Engineer: The target is the RNA polymerase sigma-70 region 4 domain-containing protein from Anaerosphaera multitolerans: MHFNNETVEFLLRNYLELKAVNSNRFLLIENAQNSIKSNEIKEKYNTVALKLNMLENAINCLSEIEIKVIEKRCLNNLTWKQVTSFVGYSERQCKNIKKKALKNLSE

The starting antibody Fv, its heavy (HC) and light (LC) chains each numbered sequentially: VH: EVKLLESGGGLVQPGGSLKLSCAASGFDFKYYEMNWVRQAPGKGLEWIGEIEPLTGATNYTPSLKDKFIISRDNAKNTLYLQMIKVRSEDTALYYCVRDLRGGLNRVSWGQGTLVTVSA VL: QAVVTQESALTTSPGETVTLTCRSSTGAVTEIHYANWVQEKPDHLFTGLIGGTSNRNPGVPARFSGSLIGDKAALTITGAQTEDEAIYFCALLIDKLWVFGGGTKLTVL

In silico complex, binder last:
Amino acid sequence: MHFNNETVEFLLRNYLELKAVNSNRFLLIENAQNSIKSNEIKEKYNTVALKLNMLENAINCLSEIEIKVIEKRCLNNLTWKQVTSFVGYSERQCKNIKKKALKNLSE
Amino acid sequence: EVKLLESGGGLVQPGGSLKLSCAASGFDFKYYEMNWVRQAPGKGLEWIGEIEPLTGATNYTPSLKDKFIISRDNAKNTLYLQMIKVRSEDTALYYCVRDLRGGLNRVSWGQGTLVTVSA
Amino acid sequence: QAVVTQESALTTSPGETVTLTCRSSTGAVTEIHYANWVQEKPDHLFTGLIGGTSNRNPGVPARFSGSLIGDKAALTITGAQTEDEAIYFCALLIDKLWVFGGGTKLTVL
């Protein structure tokens, strides 16, 4: 399955929240015996888990600089100025690194 | 394959100084913020501070400011902790920790080095 | 000055599910606090379990999960094992400072 760049960026920017919410769904599923909404929670969990697992596998194929730029910009919500301070590349270079990383994650 | 190895611990007298090192391998050290954390005997964990990868900007637990100097040498893949005018309460295991945020599963801990301050 | 609070001790049995919590004195714990969970085993052996609230470190068993429950960060062990007996610390990034909790001693009987 392929994602477009907008979907990939959405998943990255919301990654921590999506993981936390899905961890809660997992706990509800594991502890449910005869839940009225058990199937609905399971479907939401599986849909999000599939997307996150595909993203995580694709991240393993990125270079270390791509991972760091994506992490600082998207997961940590740092400004471009702050990202450049962390990685030592210009803002233009960091934007190009992000663009390449998103393309690679889109498969 | 990420390895963090602290060294330079040992016995030091009150009022003395000591410089700890952390040798890093298995990752691109220059891209990672690094941290020092300590554990005194019978106590919990205490964050000492962090250092940014490129600028070398540091941030410390306020009560520990002026007791420690964190520095790094990216050419040598080494993190340092300079301890200043040590006191008995500085007796602890000192740990080197990579990137406590861990947003993409990248948090790593060293094995620690023991500093003993003996009067 | 922020304080991070954990249960001092919890007891569970092999196969049971147990949840440890991590509360901040400054308000609700959210994903911006980057909750970090670390396991301490005998001889002061620290193993990072979870960072960024819910991201397991490589090699950490799947029975460990991190989440946000109510206003707290949580570490849940689903199907606890005897080797999970340890002290568990959380850390939160609050106002640019990392603050560790006091640790939870988990006993598995």

Analyst: However plausible they seem, all structures and binding effects here are computed, not measured.

Engineer: The first trial is HC Asp28→Arg/Arg106→Ile. Asp28 sits near the like-charged target Glu64, and Arg106 has no stable contact. Is this variant predicted to bind worse?

Analyst: Yes, worse. The binder shifts, and Arg28 hydrogen-bonds to the backbone of target Leu75 instead of pairing with Glu64. Ile106 makes no lasting contact. Neither mutation can be blamed separately.

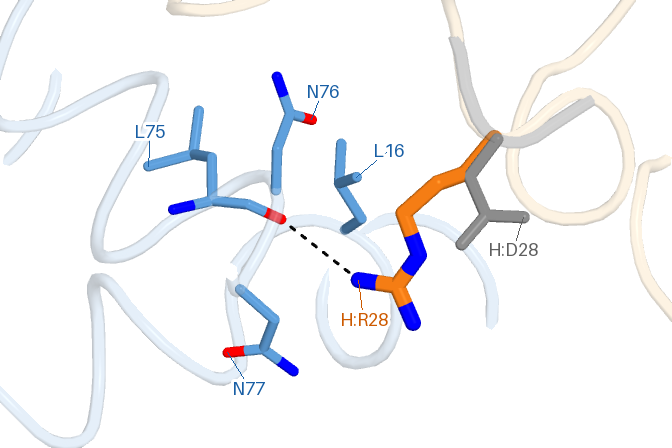
HC Asp28→Arg near target Leu75 and Asn76, with the parent overlaid on the new pose: old side chain gray, new orange, target residues blue. The close-ups each come from a single predicted structure, whose polar contacts are dashed; the description keeps to bonds found in a majority of the models.

Engineer: HC Gly103, in CDR-H3, only grazes target Tyr15 and Leu75. Does Gly103→Pro improve predicted recognition?

Analyst: No, recognition worsens, although proline packs against target Leu16, Glu71, Leu75 and Asn76. The loop may need glycine's small size or backbone freedom.

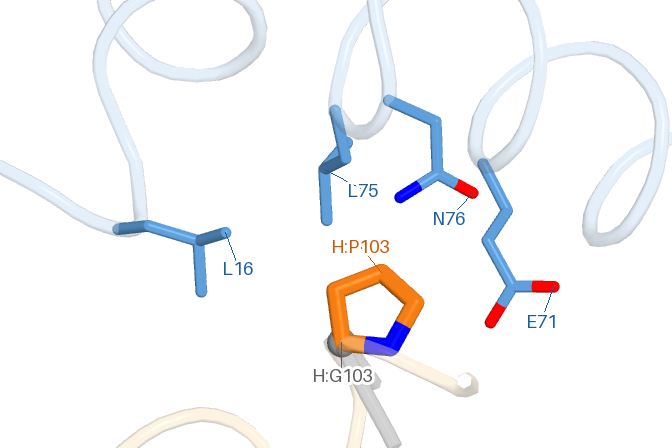
HC Gly103→Pro with target Leu16, Glu71, Leu75 and Asn76.

Engineer: Next is HC Leu54→Met/Arg106→Glu. Leu54, in CDR-H2, brushes target Thr84 through Gly88, while Arg106 has no regular partner. Is this modelled as a worse binder than the parent?

Analyst: Yes, far worse, and no reliable pose emerges. The cause could be the flexible methionine, the charge reversal or both.

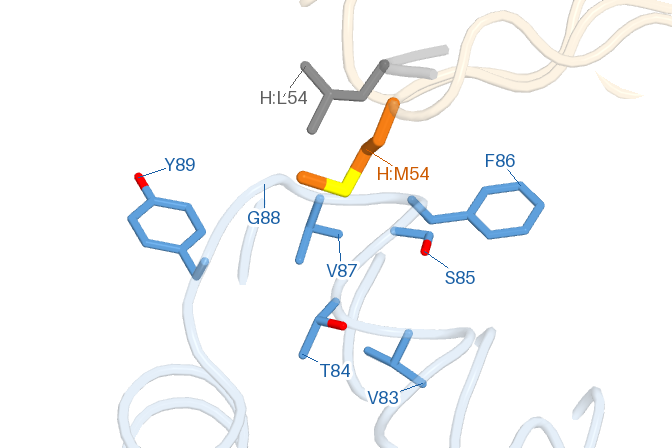
HC Leu54→Met, overlaid on the parent's pose, beside target Val83 through Tyr89.

Engineer: HC Glu33→Gln/Leu54→Arg changes that leucine again, along with a glutamate that salt-bridges target Lys72 and packs on Phe86. Is it expected to bind worse?

Analyst: Yes, worse. In a shifted pose, Gln33 has no consistent contact and Arg54 salt-bridges target Glu17. Losing the Lys72 pairing plausibly hurts, but the arginine may contribute too.

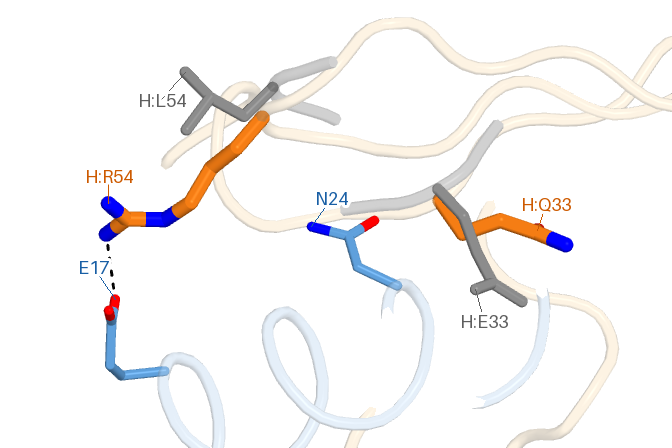
HC Glu33→Gln/Leu54→Arg with target Glu17 and Asn24, the parent overlaid on the new pose.

Engineer: LC Asn55, in CDR-L2, hydrogen-bonds to target Tyr15 and rests against it. Does Asn55→Asp improve computed recognition?

Analyst: No, it worsens sharply, leaving no dependable pose. Aspartate keeps the shape but swaps a hydrogen-bond donor for a negative charge, so the neutral amide probably matters.

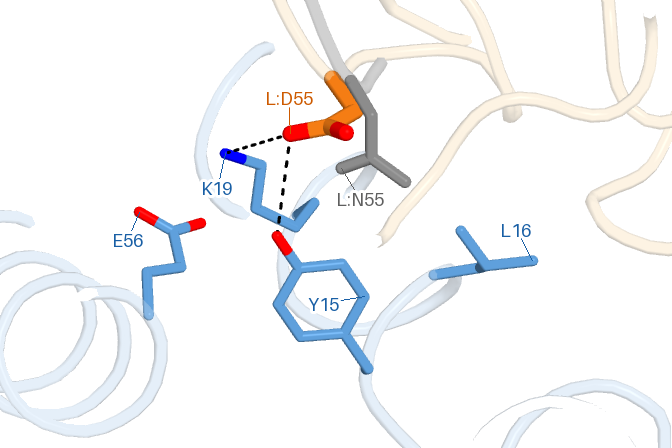
LC Asn55→Asp with target Tyr15, Leu16, Lys19 and Glu56.

Engineer: LC Tyr34 packs on target Leu16 and hydrogen-bonds to Asn76. After Tyr34→Leu, is predicted binding worse than the parent's?

Analyst: No, about the same, and the parent stays. Leucine only skims Leu16 and cannot make the hydrogen bond, suggesting that bond contributes little.

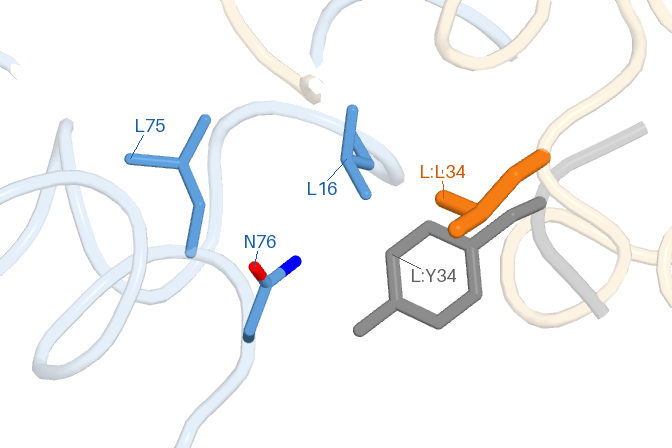
LC Tyr34→Leu with target Leu16, Leu75 and Asn76.

Engineer: LC Asn55→Tyr puts a ring in place of the amide that meets target Tyr15. Is this variant expected to bind worse?

Analyst: Yes, worse. The pose moves, with Tyr55 just reaching target Glu56 and Asn60, and LC Lys96 salt-bridging target Glu30. As with aspartate, the likely cost is asparagine's particular fit to Tyr15.

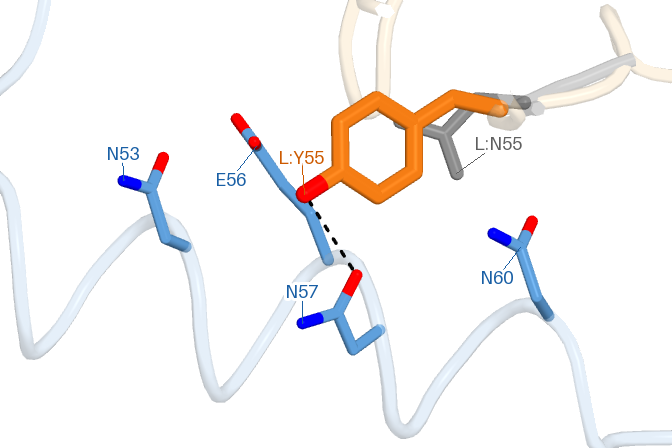
LC Asn55→Tyr near target Glu56 and Asn60, with the parent overlaid on the new pose.

Engineer: HC Leu104, in CDR-H3, nestles against target Tyr15, Ile59, Glu71 and Leu75. Does Leu104→Ala improve modelled recognition?

Analyst: No, it becomes far worse, and the binder cannot be placed with confidence. Leucine appears to anchor the loop in a largely hydrophobic pocket that a methyl group cannot fill.

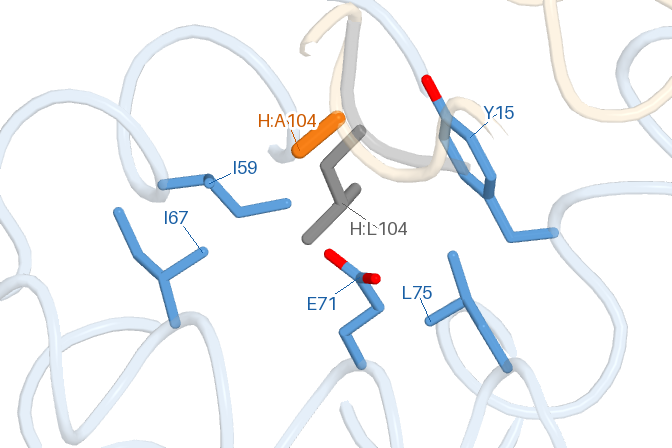
HC Leu104→Ala, overlaid on the parent's pose, with target Tyr15, Ile59, Glu71 and Leu75.

Engineer: HC Leu54→Ser alone replaces the leucine that brushes target Thr84 through Gly88. Is it predicted to bind worse than the parent?

Analyst: No, it binds better in the model and becomes the parent. Serine itself touches Ser85 through Gly88 only lightly. However, HC Tyr31 now packs on target Tyr89, and LC Ser54 hydrogen-bonds to the backbone of target Ala20. A smaller side chain may let the antibody settle more snugly.

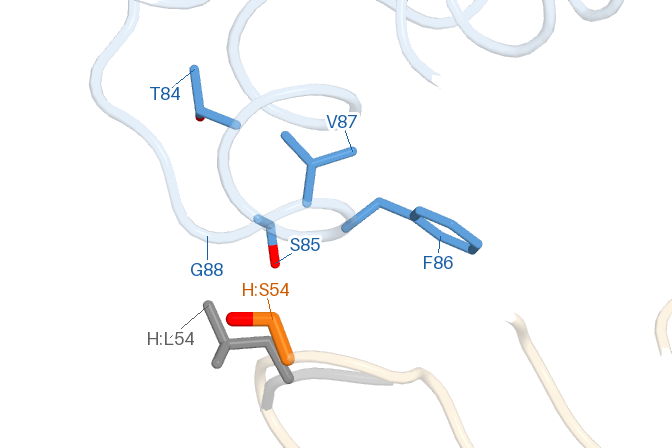
HC Leu54→Ser beside target Thr84 through Gly88.

Engineer: HC Pro53, next door, packs on target Phe86. Is the Pro53→Phe variant expected to bind worse?

Analyst: Yes, far worse, with no trustworthy pose. The bulky ring may crowd Phe86, and CDR-H2 may lose a shape that proline holds.

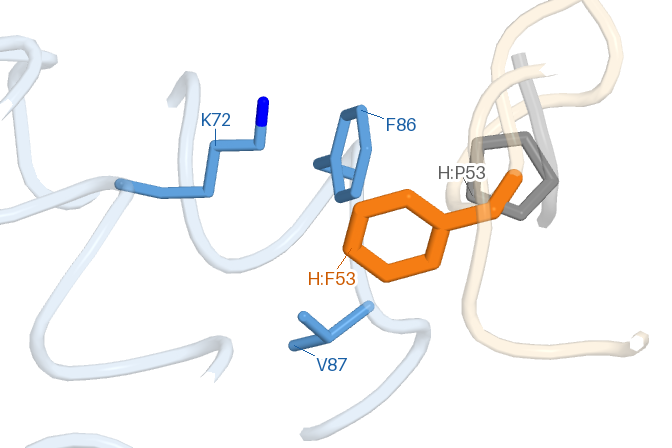
HC Pro53→Phe, overlaid on the parent's pose, with target Lys72, Phe86 and Val87.

Engineer: HC Phe27, in CDR-H1, makes only marginal contact with target Glu64. Does Phe27→Leu improve predicted recognition?

Analyst: No, it worsens greatly. Leucine grazes Glu64 too, and HC Ser54 even gains contacts with target Val87 and Gly88, so the contacts don't explain it. The ring may support CDR-H1 from within.

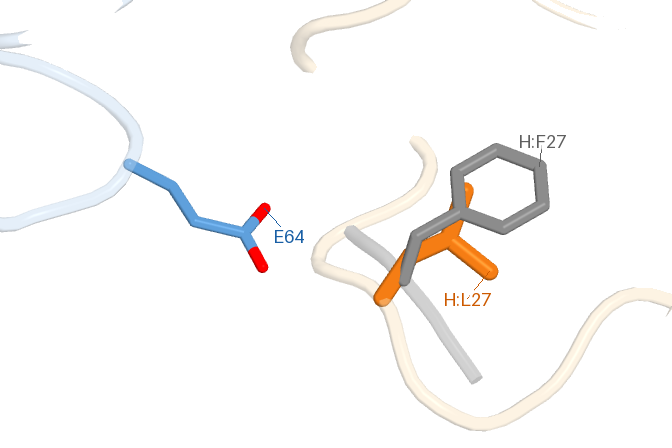
HC Phe27→Leu near target Glu64.

Engineer: And HC Phe27→Ile, at that same spot beside target Glu64? Is it modelled as a worse binder than the parent?

Analyst: Yes, far worse. Isoleucine has no persistent target contact, and HC Leu104 loses its packing on target Ile67. Both aliphatic replacements fare badly, which fits a structural role for the ring.

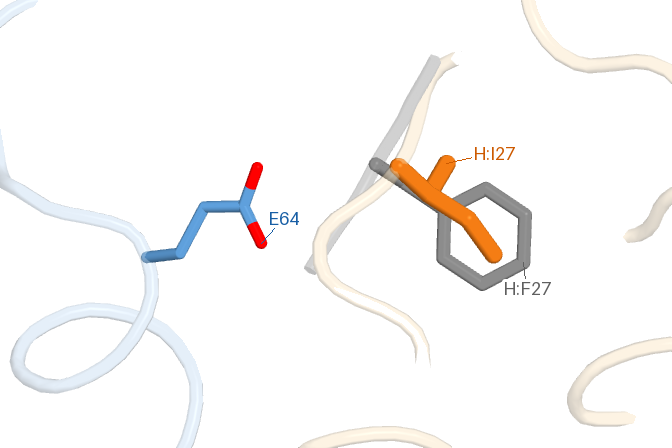
HC Phe27→Ile near target Glu64.

Engineer: HC Asn105 lightly touches target Ile67, Lys68 and Glu71. Is Asn105→Ser predicted to bind worse?

Analyst: No, about equally, so it isn't kept. Serine hydrogen-bonds to Glu71 through both backbone and side chain. Those bonds may only repay the cost of displacing water from the glutamate.

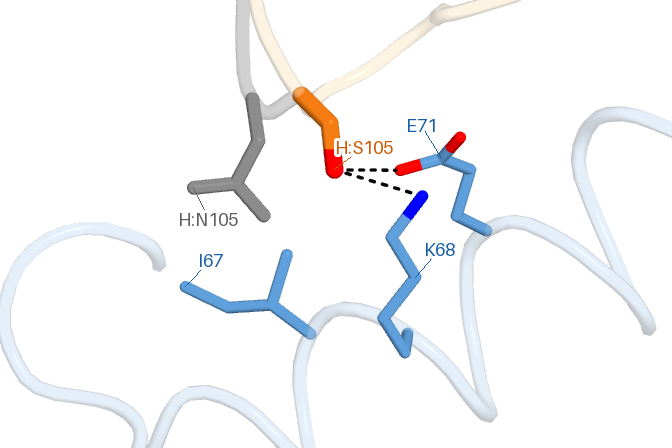
HC Asn105→Ser with target Ile67, Lys68 and Glu71.

Engineer: HC Tyr31 packs on target Ile65 and Tyr89, and hydrogen-bonds to the latter. Does Tyr31→Ser improve computed recognition?

Analyst: No, it falls steeply. Serine merely skims target Glu64, Lys68 and Phe86, and HC Leu104 loses its backbone hydrogen bond to target Glu71. A hydroxyl alone apparently cannot replace the ring's reach and packing surface.

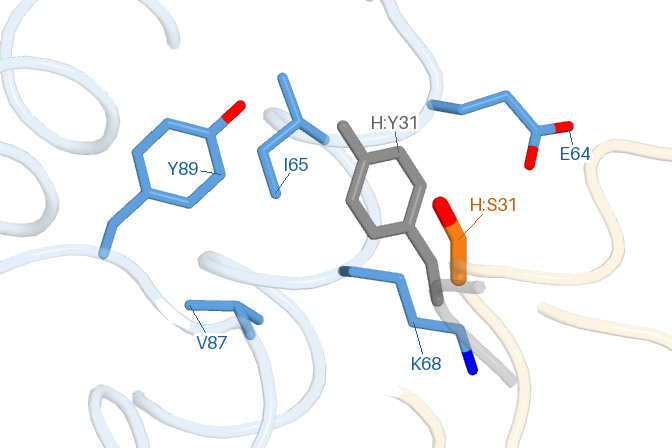
HC Tyr31→Ser with target Glu64, Ile65, Lys68 and Tyr89.

Engineer: Now HC Thr55→Ser/Asn105→Thr. Thr55 packs on target Ser85, and Asn105 grazes Ile67, Lys68 and Glu71. Is predicted binding worse than the parent's?

Analyst: No, it is better, and this becomes the parent. Thr105 hydrogen-bonds to target Glu71 through backbone and side chain. HC Ser55 and Ser54 form backbone-to-backbone hydrogen bonds with target Ser85 and Phe86, respectively. HC Glu52 also packs on Phe86, and Ser54 on Val87. Serine at 105 made similar Glu71 bonds without a gain, so the closer CDR-H2 fit may matter, but neither mutation is tested alone.

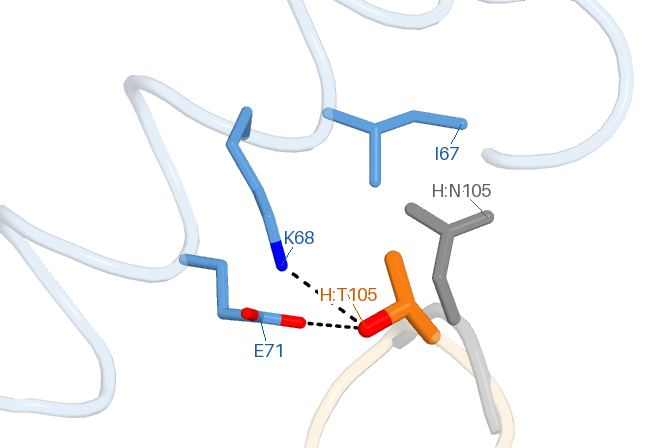
HC Asn105→Thr with target Ile67, Lys68 and Glu71.

Engineer: Consider HC Leu104→Met/LC Tyr34→Lys. Leu104 now packs on target Tyr15, Ile59, Ile67, Ile70, Glu71 and Leu75, and its backbone hydrogen-bonds to Glu71. Tyr34 lies against target Leu16. Is this variant expected to bind worse?

Analyst: Yes, far worse, and in a different pose. Met104 keeps Tyr15, Ile59 and Leu75 but trades the rest for target Leu12, Leu55 and Glu56. Lys34 hardly reaches Glu56. Methionine may fit the pocket poorly, or lysine may be unwelcome beside the nonpolar Leu16. The trial cannot separate them.

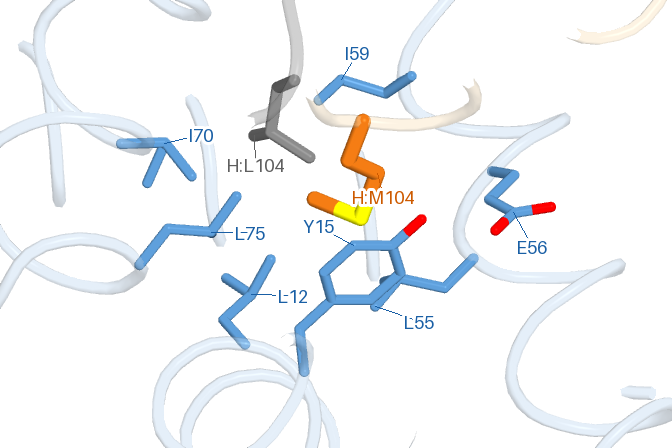
HC Leu104→Met with target Leu12, Tyr15, Leu55, Ile59 and Leu75.

Engineer: HC Gly103 brushes target Tyr15, Leu16, Glu71 and Leu75. Does Gly103→Asn improve predicted recognition?

Analyst: No, recognition worsens. Asparagine packs on Glu71 and Leu75 and hydrogen-bonds to Glu71 and Asn76. But HC Leu104 loses target Ile70, and HC Thr105 loses its backbone bond to Glu71. Like proline, it may disturb a loop that fits best with glycine.

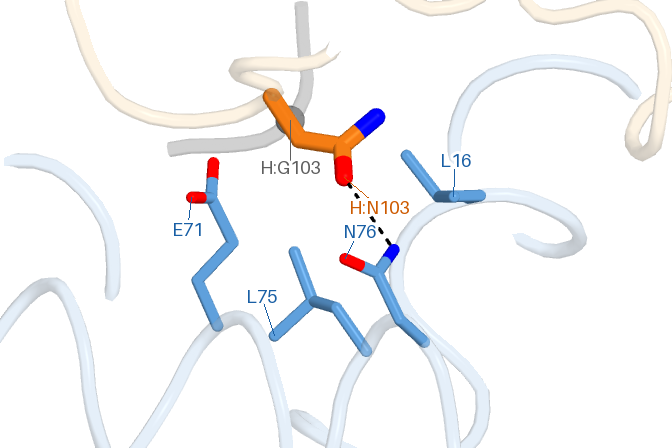
HC Gly103→Asn with target Leu16, Glu71, Leu75 and Asn76.

Engineer: Which design comes out best overall?

Analyst: The one carrying HC Leu54→Ser/Thr55→Ser/Asn105→Thr, which has a confidently modelled interface and is predicted to bind far better than the start: VH: EVKLLESGGGLVQPGGSLKLSCAASGFDFKYYEMNWVRQAPGKGLEWIGEIEPSSGATNYTPSLKDKFIISRDNAKNTLYLQMIKVRSEDTALYYCVRDLRGGLTRVSWGQGTLVTVSA VL: QAVVTQESALTTSPGETVTLTCRSSTGAVTEIHYANWVQEKPDHLFTGLIGGTSNRNPGVPARFSGSLIGDKAALTITGAQTEDEAIYFCALLIDKLWVFGGGTKLTVL

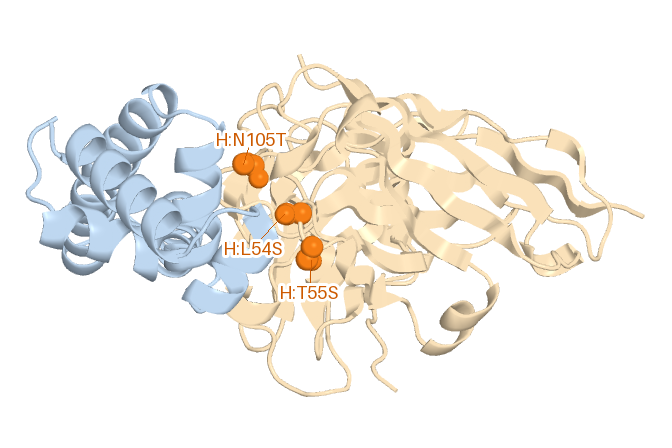
The final complex, with the target pale blue, the binder pale orange and the side chains that differ from the start as orange spheres.

Engineer: So what does this target want from a binder?

Analyst: The predictions favor leucine at HC 104, filling the pocket around target Tyr15, Ile59 and Leu75, with glycine before it and a small hydroxyl residue after it facing target Glu71. In CDR-H1 they favor Tyr31 against target Ile65 and Tyr89, and an aromatic Phe27 despite its minimal contact. In CDR-H2 they favor Pro53 on target Phe86, followed by serines that let the backbones pair. The best design also keeps HC Glu33 and Asp99 salt-bridged to target Lys72 and Lys68.

At LC 55 they favor asparagine, although its Tyr15 contact is not evident in the final model, while LC 34 tolerates leucine. They argue against shrinking HC 31 or 104, enlarging HC 53 or 103, removing the ring at HC 27, and putting aspartate or tyrosine at LC 55. Extra contacts alone do not ensure better predicted binding, especially when they displace existing ones.